A binding site that mixes charged, polar and hydrophobic groups poses a chemical problem: a binder must cover the nonpolar surfaces while replacing the water it strips from the polar ones. The site considered here spans loops, strands and helices of a DUF402 domain-containing protein from Bacillales, and the binder is a helical minibinder of 94 residues.

Target sequence: MTQRKYAARSSWKRIVKRHYRERYLETTSFTGYVTRLDLIEVTHPLLVRYSEQEIQIVGDGYSWLQQFPAGQKHVVTTMFNAHGQLIQSYIDICLRHGRDTTGIFWDDLFLDLVLLPSGECLILDADELETARETGLVNQDQYAAAWMEVEMLQHQIRTKELLFQPLALARVHHDLLNEA

Starting binder sequence: SLKAIKEALAAAEEAIRVAFEQFGNLAKAVEEGKADAELIKASKRTLNALRAVAVQLENHLKASGGKLSQELKDSLATLEVVLEIAKETLSEAQ

The two are predicted to dock like this:
Amino acid sequence: MTQRKYAARSSWKRIVKRHYRERYLETTSFTGYVTRLDLIEVTHPLLVRYSEQEIQIVGDGYSWLQQFPAGQKHVVTTMFNAHGQLIQSYIDICLRHGRDTTGIFWDDLFLDLVLLPSGECLILDADELETARETGLVNQDQYAAAWMEVEMLQHQIRTKELLFQPLALARVHHDLLNEA
Amino acid sequence: SLKAIKEALAAAEEAIRVAFEQFGNLAKAVEEGKADAELIKASKRTLNALRAVAVQLENHLKASGGKLSQELKDSLATLEVVLEIAKETLSEAQ
Repeated sequence: MTQRKYAARSSWKRIVKRHYRERYLETTSFTGYVTRLDLIEVTHPLLVRYSEQEIQIVGDGYSWLQQFPAGQKHVVTTMFNAHGQLIQSYIDICLRHGRDTTGIFWDDLFLDLVLLPSGECLILDADELETARETGLVNQDQYAAAWMEVEMLQHQIRTKELLFQPLALARVHHDLLNEA
Repeated sequence: SLKAIKEALAAAEEAIRVAFEQFGNLAKAVEEGKADAELIKASKRTLNALRAVAVQLENHLKASGGKLSQELKDSLATLEVVLEIAKETLSEAQ
């Protein structure tokens, strides 16, 4: 049993004021939902730590672009600070993504990739996926599918860094949803 | 089996005890403005443990044939309350 997460982050109390936009794209370079969440005002910042590096991912004026590539088992979230600078790209591995009566969603499979501006790529929460399989929250097929998706993504990023479509299009999609 | 059901009920009681401790810590951190990504992550792990136990009890209730069915229902009702508190506390932290 996976946890369903939503692009609009309506359950996040940290966000005092937001602007949310979404669009379904069918272009030669990308097919799927794209969403933009502008974090206009938040109660306090949110920081994450990778090894010895601490990165702020939530703050006033920050913006999160999400891309939901059709037929793929991942969601790409590219985060921009208040000055429009790229903070990181966060790739959620999922069982599925789509739209329900609440909104645009993904069913999270615990495993994540983080792409830092340095070019460093990190795998996160492998231990959580392992525990989820051991406790019955995911089955063996779901466990294997999550790792297959990570391996595919690592290969695409390593060999086609400038051509991995979500990353290459993140700024363009973000700007597209500014006036939508 | 009856033994398996009793073990699942005991695991549920332990998971609930751990959840009260973890979400109490999270709630205090939120109040103090100190809820960070690591505490949020640990709290999500505890929520997942509660969900896993709830699935196990639901499966036992469906298979029980009436054996300990009231105890299973009572434990699931408690888990539902604890899960709601956990989700609300996480929402406040996120």

All structures and binding effects are computed from modelled interfaces, not measured. Each variant is made from, and compared with, the best design so far, called the baseline. Mutations always refer to the binder.

## Variant 1: R45Q

R45Q replaces a charged arginine in helix 2 with a shorter, neutral amide. The starting design has no reliable placement on the target, so none of its residues can be assigned contacts. Set against this baseline, the variant is predicted to be a weaker binder and is dropped. Its placement is also uncertain, although the result suggests that the charge or reach of arginine is useful.

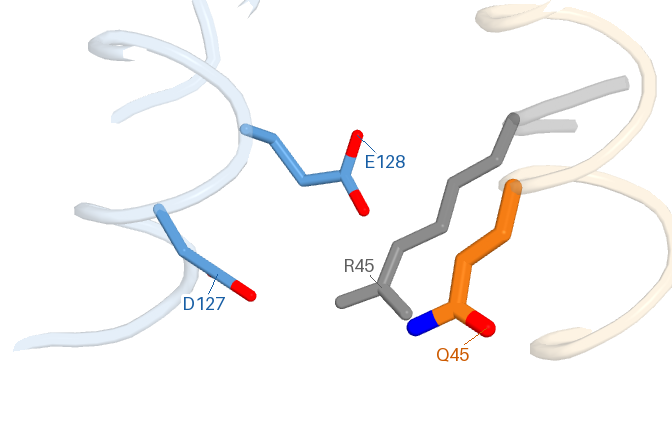
R45Q, with the old side chain in gray, the new one in orange, and target residues D127 and E128 in blue. Here and below, any dashes link polar atoms that lie close in one sampled model; the text counts only contacts that most of the models share.

## Variant 2: N48R

N48R exchanges a compact amide in helix 2 for a long, positively charged side chain. With it introduced, predicted affinity falls, and N48 stays. No dependable binding mode emerges, so the effects of added bulk and added charge cannot be told apart.

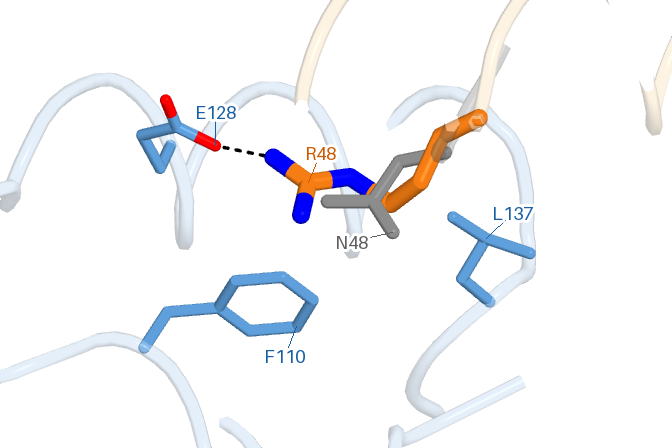
N48R with target residues F110, E128 and L137.

## Variant 3: E84K/E92R

E84K/E92R reverses two negative charges on helix 3, neither with a known partner. Applied to the baseline, the pair disfavors binding in the model and is discarded. The complex remains poorly defined, and no contacts explain the loss.

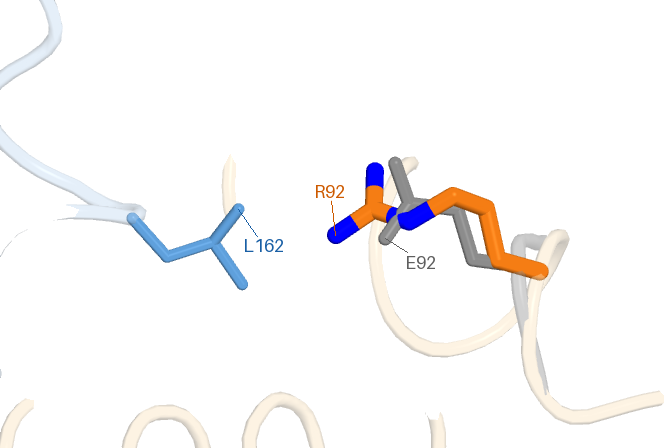
E92R with target residue L162, the old binder overlaid on the new pose.

## Variant 4: H60Y

H60Y swaps an imidazole in helix 2 for a larger phenol ring. With this mutation, the binder is predicted to grip the target about as well as before, and the baseline stands. The tyrosine does not settle where the binder sits.

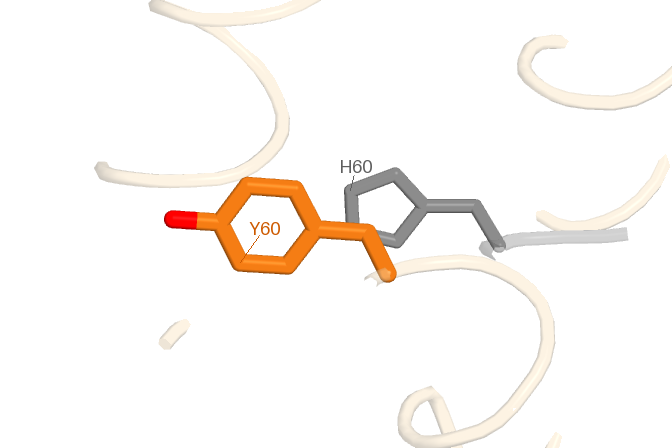
H60Y, with no target residue close enough to be drawn.

## Variant 5: E88W

E88W puts a large aromatic group in place of a helix 3 glutamate. Per the model, it probably lowers affinity, and it is not kept. The placement is still unresolved, so the cause is unclear, but extra hydrophobic surface alone does not secure an interface here.

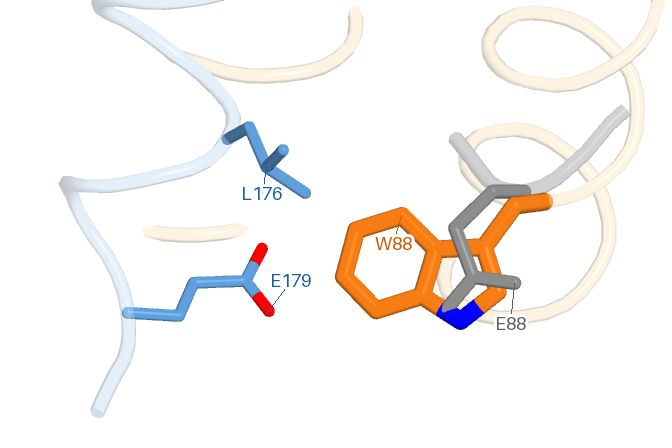
E88W with target residues L176 and E179, the old binder overlaid on the new pose.

## Variant 6: N48S/R51G

N48S/R51G shortens one side chain and removes another about a turn along helix 2. Where these mutations are made, computed affinity slips, and the baseline is retained. There are no trustworthy contacts to inspect. Lost side-chain interactions and the tendency of glycine to loosen a helix are both possible causes.

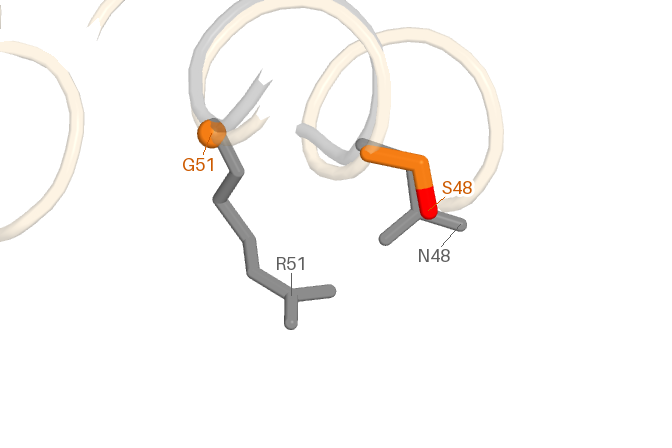
N48S/R51G, with the old binder overlaid on the new pose and no target residue close enough to be drawn.

## Variant 7: R51H

R51H changes the same helix 2 arginine on its own, to a shorter and mostly neutral ring. The variant is a weaker predicted binder than the baseline, so R51 remains. Although the docking is again ambiguous, the losses with both histidine and glycine are consistent with a preference for arginine's length or charge.

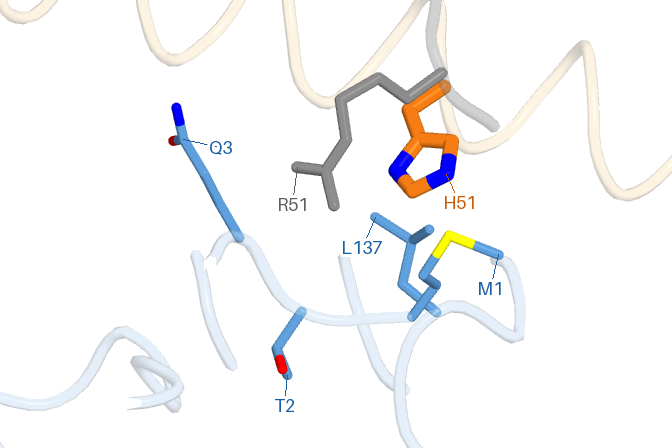
R51H with target residues M1, T2, Q3 and L137.

## Variant 8: I40E/A52Y

I40E/A52Y makes a hydrophobic position acidic and a small position bulky, both in helix 2. With the pair introduced, modelled affinity falls, and neither mutation is carried forward. In the absence of a defined interface, the loss cannot be traced to either one.

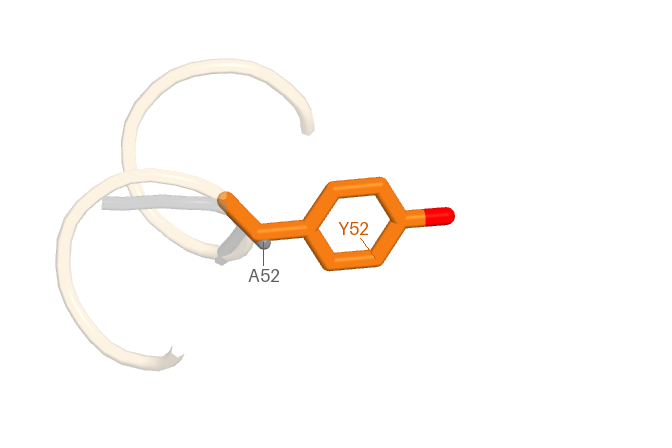
A52Y, with the old binder overlaid on the new pose and no target residue close enough to be drawn.

## Variant 9: A52G

A52G removes the methyl group from the same helix 2 alanine, whose contacts are unknown. Applied to the baseline, it is predicted to favor binding and becomes the new baseline.

The binder now takes a well-defined position, with G52 just grazing target T135 and L137. Glycine usually costs helix stability, so a plausible inference is that removing the side chain lets the helix approach the target more closely. A shortage of room would also fit the loss with I40E/A52Y.

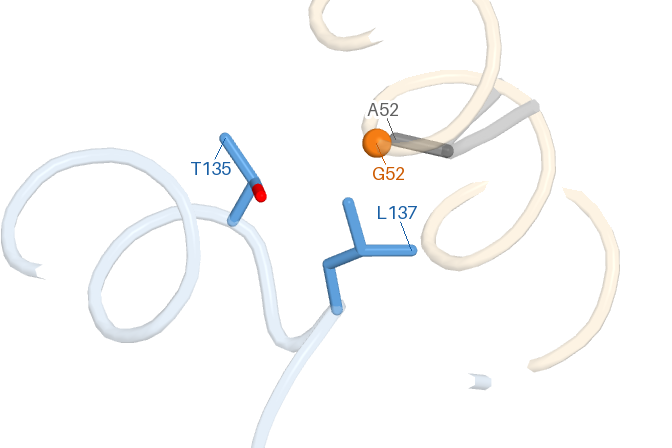
A52G with target residues T135 and L137.

## Variant 10: G33F/L83M/E92S/Q94E

This variant alters loop residue G33 and helix 3 residue L83, neither in steady contact with the target, along with two positions at the C-terminal end. E92, in helix 3, brushes target K13. The terminal Q94 rests against and hydrogen bonds to target W12, and its backbone pairs with that of target K13 and R14. With G33F/L83M/E92S/Q94E, the binder is predicted to grip better, and all four mutations are kept.

F33 lies against target T43 and H44, and its backbone hydrogen bonds to H44. S92 bonds to the backbone of target S11, a role binder S91 gives up, and both packs and pairs backbones with target K13. E94 retains only the packing on W12, and M83 makes no lasting contact. Elsewhere, binder E38 gains a salt bridge to target R49. F33 and S92 look the likeliest contributors, but neither is tested alone.

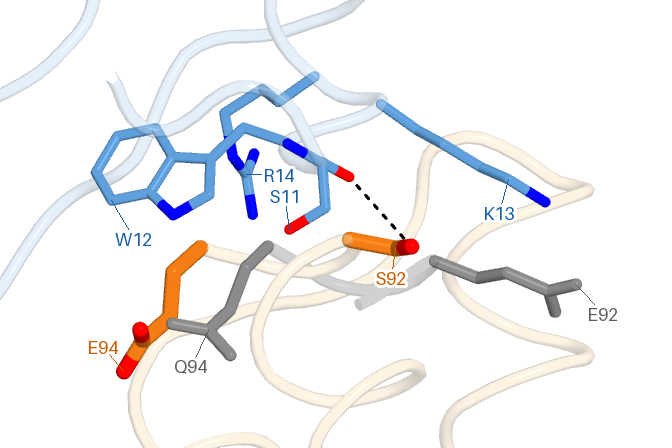
E92S/Q94E with target residues S11, W12, K13 and R14.

## Variant 11: K87E/A93F

K87E/A93F reverses one charge and adds a ring in helix 3. In the baseline, K87 lightly touches target Q3, and the A93 backbone hydrogen bonds to target R14. Per the model, the pair probably lowers affinity by a large margin, and it is rejected.

The binder no longer docks reliably. Phenylalanine may crowd the close backbone approach to the target loop, or glutamate may suit the surroundings of position 87 poorly; the variant does not separate these explanations.

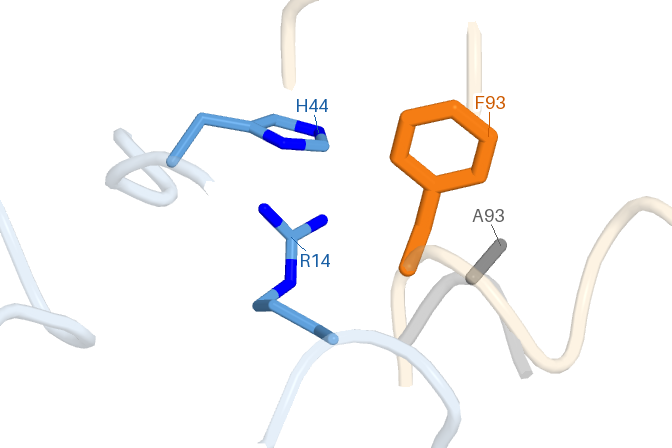
A93F with target residues R14 and H44.

## Variant 12: E7K/L47Y

E7K/L47Y changes a helix 1 glutamate with no steady target contact and a helix 2 leucine that only skims target Q3. Where both mutations are made, predicted affinity climbs, and the variant becomes the baseline.

Y47 now packs against Q3, while K7 still has no regular partner. The broad ring may cover the glutamine better than leucine does, though a longer-range charge effect from K7 cannot be excluded. The backbone hydrogen bond of binder A93 shifts from target R14 to W12, and the binder loses both its E38 salt bridge and its E94 packing, so neither appears essential.

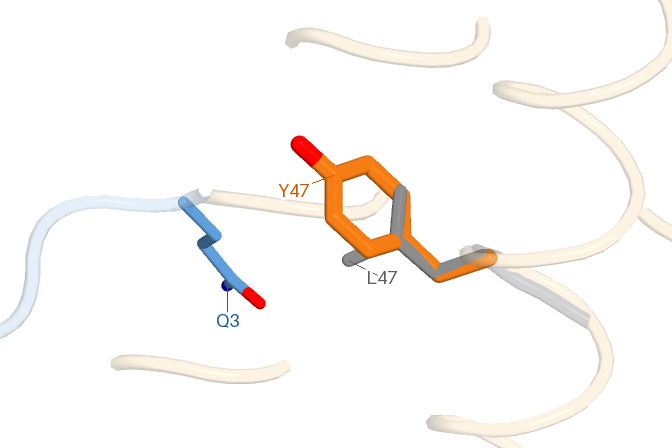
L47Y with target residue Q3.

## Variant 13: R45K/V55S

R45K/V55S alters two interface residues of helix 2. R45 forms salt bridges with target D125, D127 and E128 and lies against E128, while V55 packs against target G136 and L137. Set against the baseline, the variant is predicted to bind more weakly and is dropped.

K45 still packs on E128 but bridges only to D127, and S55 trades valine's packing for a hydrogen bond to the backbone of target T135. Lysine probably spans the acidic cluster less well than arginine's broad guanidinium group, which agrees with the R45Q result, but V55S may share the blame. The binder also loses V30 and Y47 packing and the F33 backbone bond. A new salt bridge from K41 to target D125 and restored contacts at binder A93 and E94 apparently do not compensate.

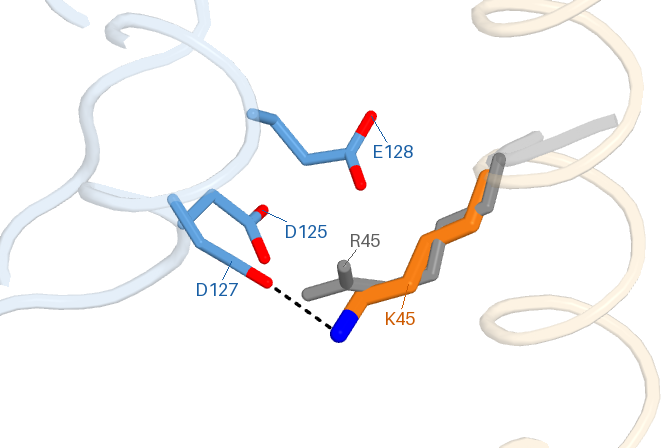
R45K with target residues D125, D127 and E128.

## Variant 14: R51Y/Q56L

R51Y/Q56L replaces two polar side chains in helix 2 with more hydrophobic ones. R51 hydrogen bonds to the backbone of target M1 and rests on target L137, and Q56 bonds to the backbone of target T135. With the pair introduced, computed affinity falls sharply, and the baseline stands.

The variant has no dependable placement. Losing these bonds to the target backbone is a plausible cause. Every variant that replaces R51 fares worse, which points to that residue, although Q56L may add to the loss.

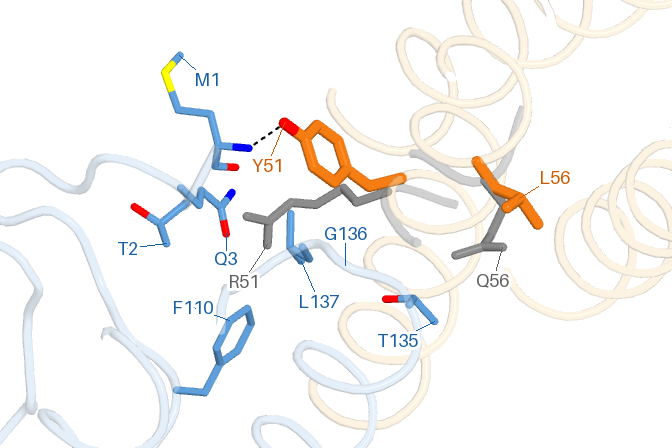
R51Y/Q56L with target residues M1, T2, Q3, F110, T135, G136 and L137.

## Variant 15: V30M/F33Y

V30M/F33Y lengthens a helix 1 valine that packs against target K13 and adds a hydroxyl to the loop phenylalanine lying on target T43 and H44. Applied to the baseline, the pair is binding-neutral in the model and is not adopted.

Y33 keeps the ring packing but lacks the backbone hydrogen bond to H44, and M30 only grazes target K13 and R14. This patch seems to accept either aromatic ring.

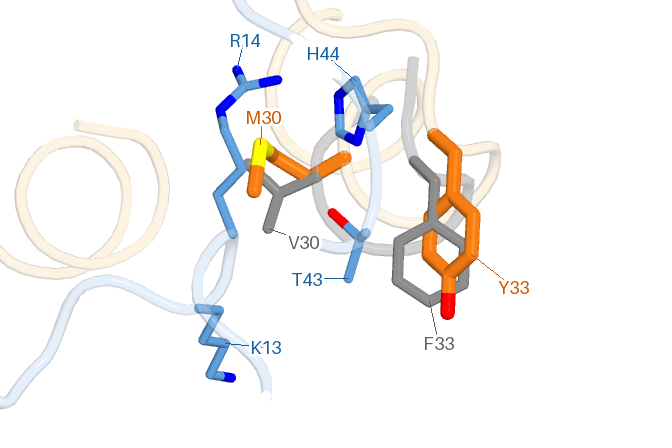
V30M/F33Y with target residues K13, R14, T43 and H44.

## Variant 16: A54Y/S91D

A54Y/S91D enlarges a helix 2 alanine that has no steady target contact and places an acid at a helix 3 position that brushes target S11 and W12. With these mutations, the binder is expected to grip the target better, and both enter the baseline.

Y54 reaches target M1 and packs against it, whereas D91 touches S11 and W12 as lightly as serine does. Binder K87 now packs against target Q3 and hydrogen bonds to the backbone of target R4. Aromatic rings pair well with methionine, making Y54 a reasonable explanation, but its share is not isolated.

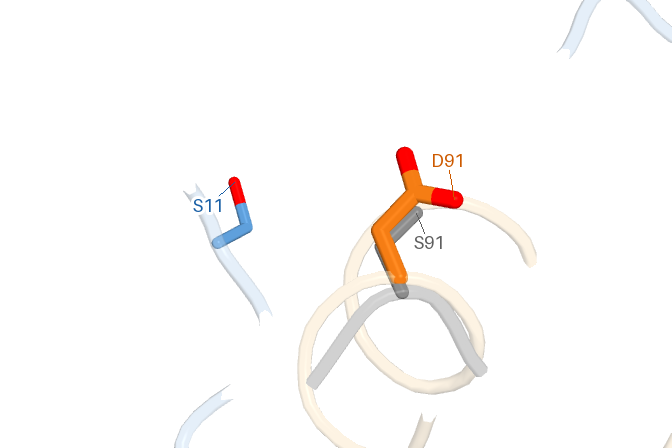
S91D with target residue S11.

## Variant 17: A77K

A77K adds a positive charge at a helix 3 position with no sustained target contact. Per the model, it probably does not alter affinity, and the baseline is retained. K77 likewise finds no partner, as expected for a position outside the interface.

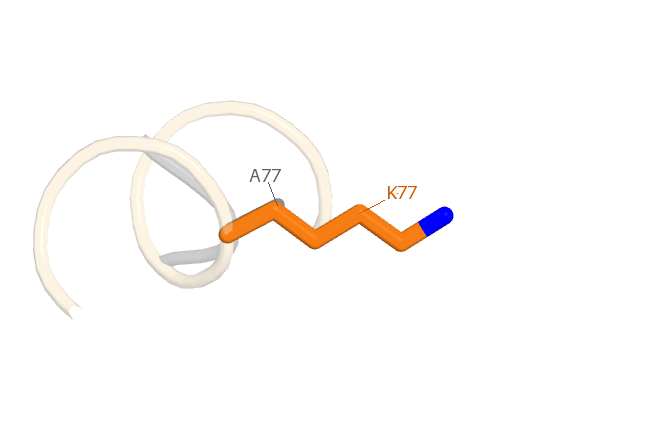
A77K, with no target residue close enough to be drawn.

## The resulting design

The best design is variant 16, which carries E7K/G33F/L47Y/A52G/A54Y/L83M/S91D/E92S/Q94E. It is predicted to bind far better than the starting design, and its interface is modelled with confidence.

Final binder sequence: SLKAIKKALAAAEEAIRVAFEQFGNLAKAVEEFKADAELIKASKRTYNALRGVYVQLENHLKASGGKLSQELKDSLATLEVVMEIAKETLDSAE

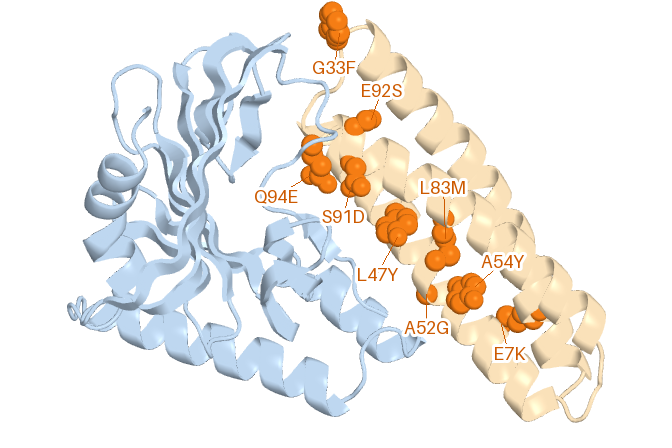
The whole final complex, with the target in pale blue, the binder in pale orange, and side chains that differ from the start as orange spheres.

## What the target wants from a binder

The predictions favor an interface built on helix 2, with arginine at position 45 facing the target's acidic D125, D127 and E128, and arginine at 51 reaching the backbone of target M1. Between them, the compact N48 packs against target F110 and hydrogen bonds to E128. Glycine is preferred at 52, beside the target's T135 to L137 segment, which binder V55 and Q56 also cover.

Around this core, the favored designs place aromatic rings at 33, 47 and 54, against target T43 and H44, Q3, and M1, respectively, although each ring arrives with other mutations. Small hydrophobic residues add packing, V30 against target K13 and A37 against target V48. The binder's backbone matters as well: F33 and A35 bond to target H44, A35 also to R14, and the small S92 and A93 to target K13 and W12. Lysine at 87 reaches target Q3 and R4.

The predictions argue against replacing R45, N48 or R51. On the less certain evidence of combined mutations, they also disfavor bulk at 52 or 93, an acid at 87, serine at 55 and leucine at 56. Keeping a charge or adding a ring appears insufficient in itself; the model favors side chains whose size and hydrogen-bonding shape match the patch of target they face.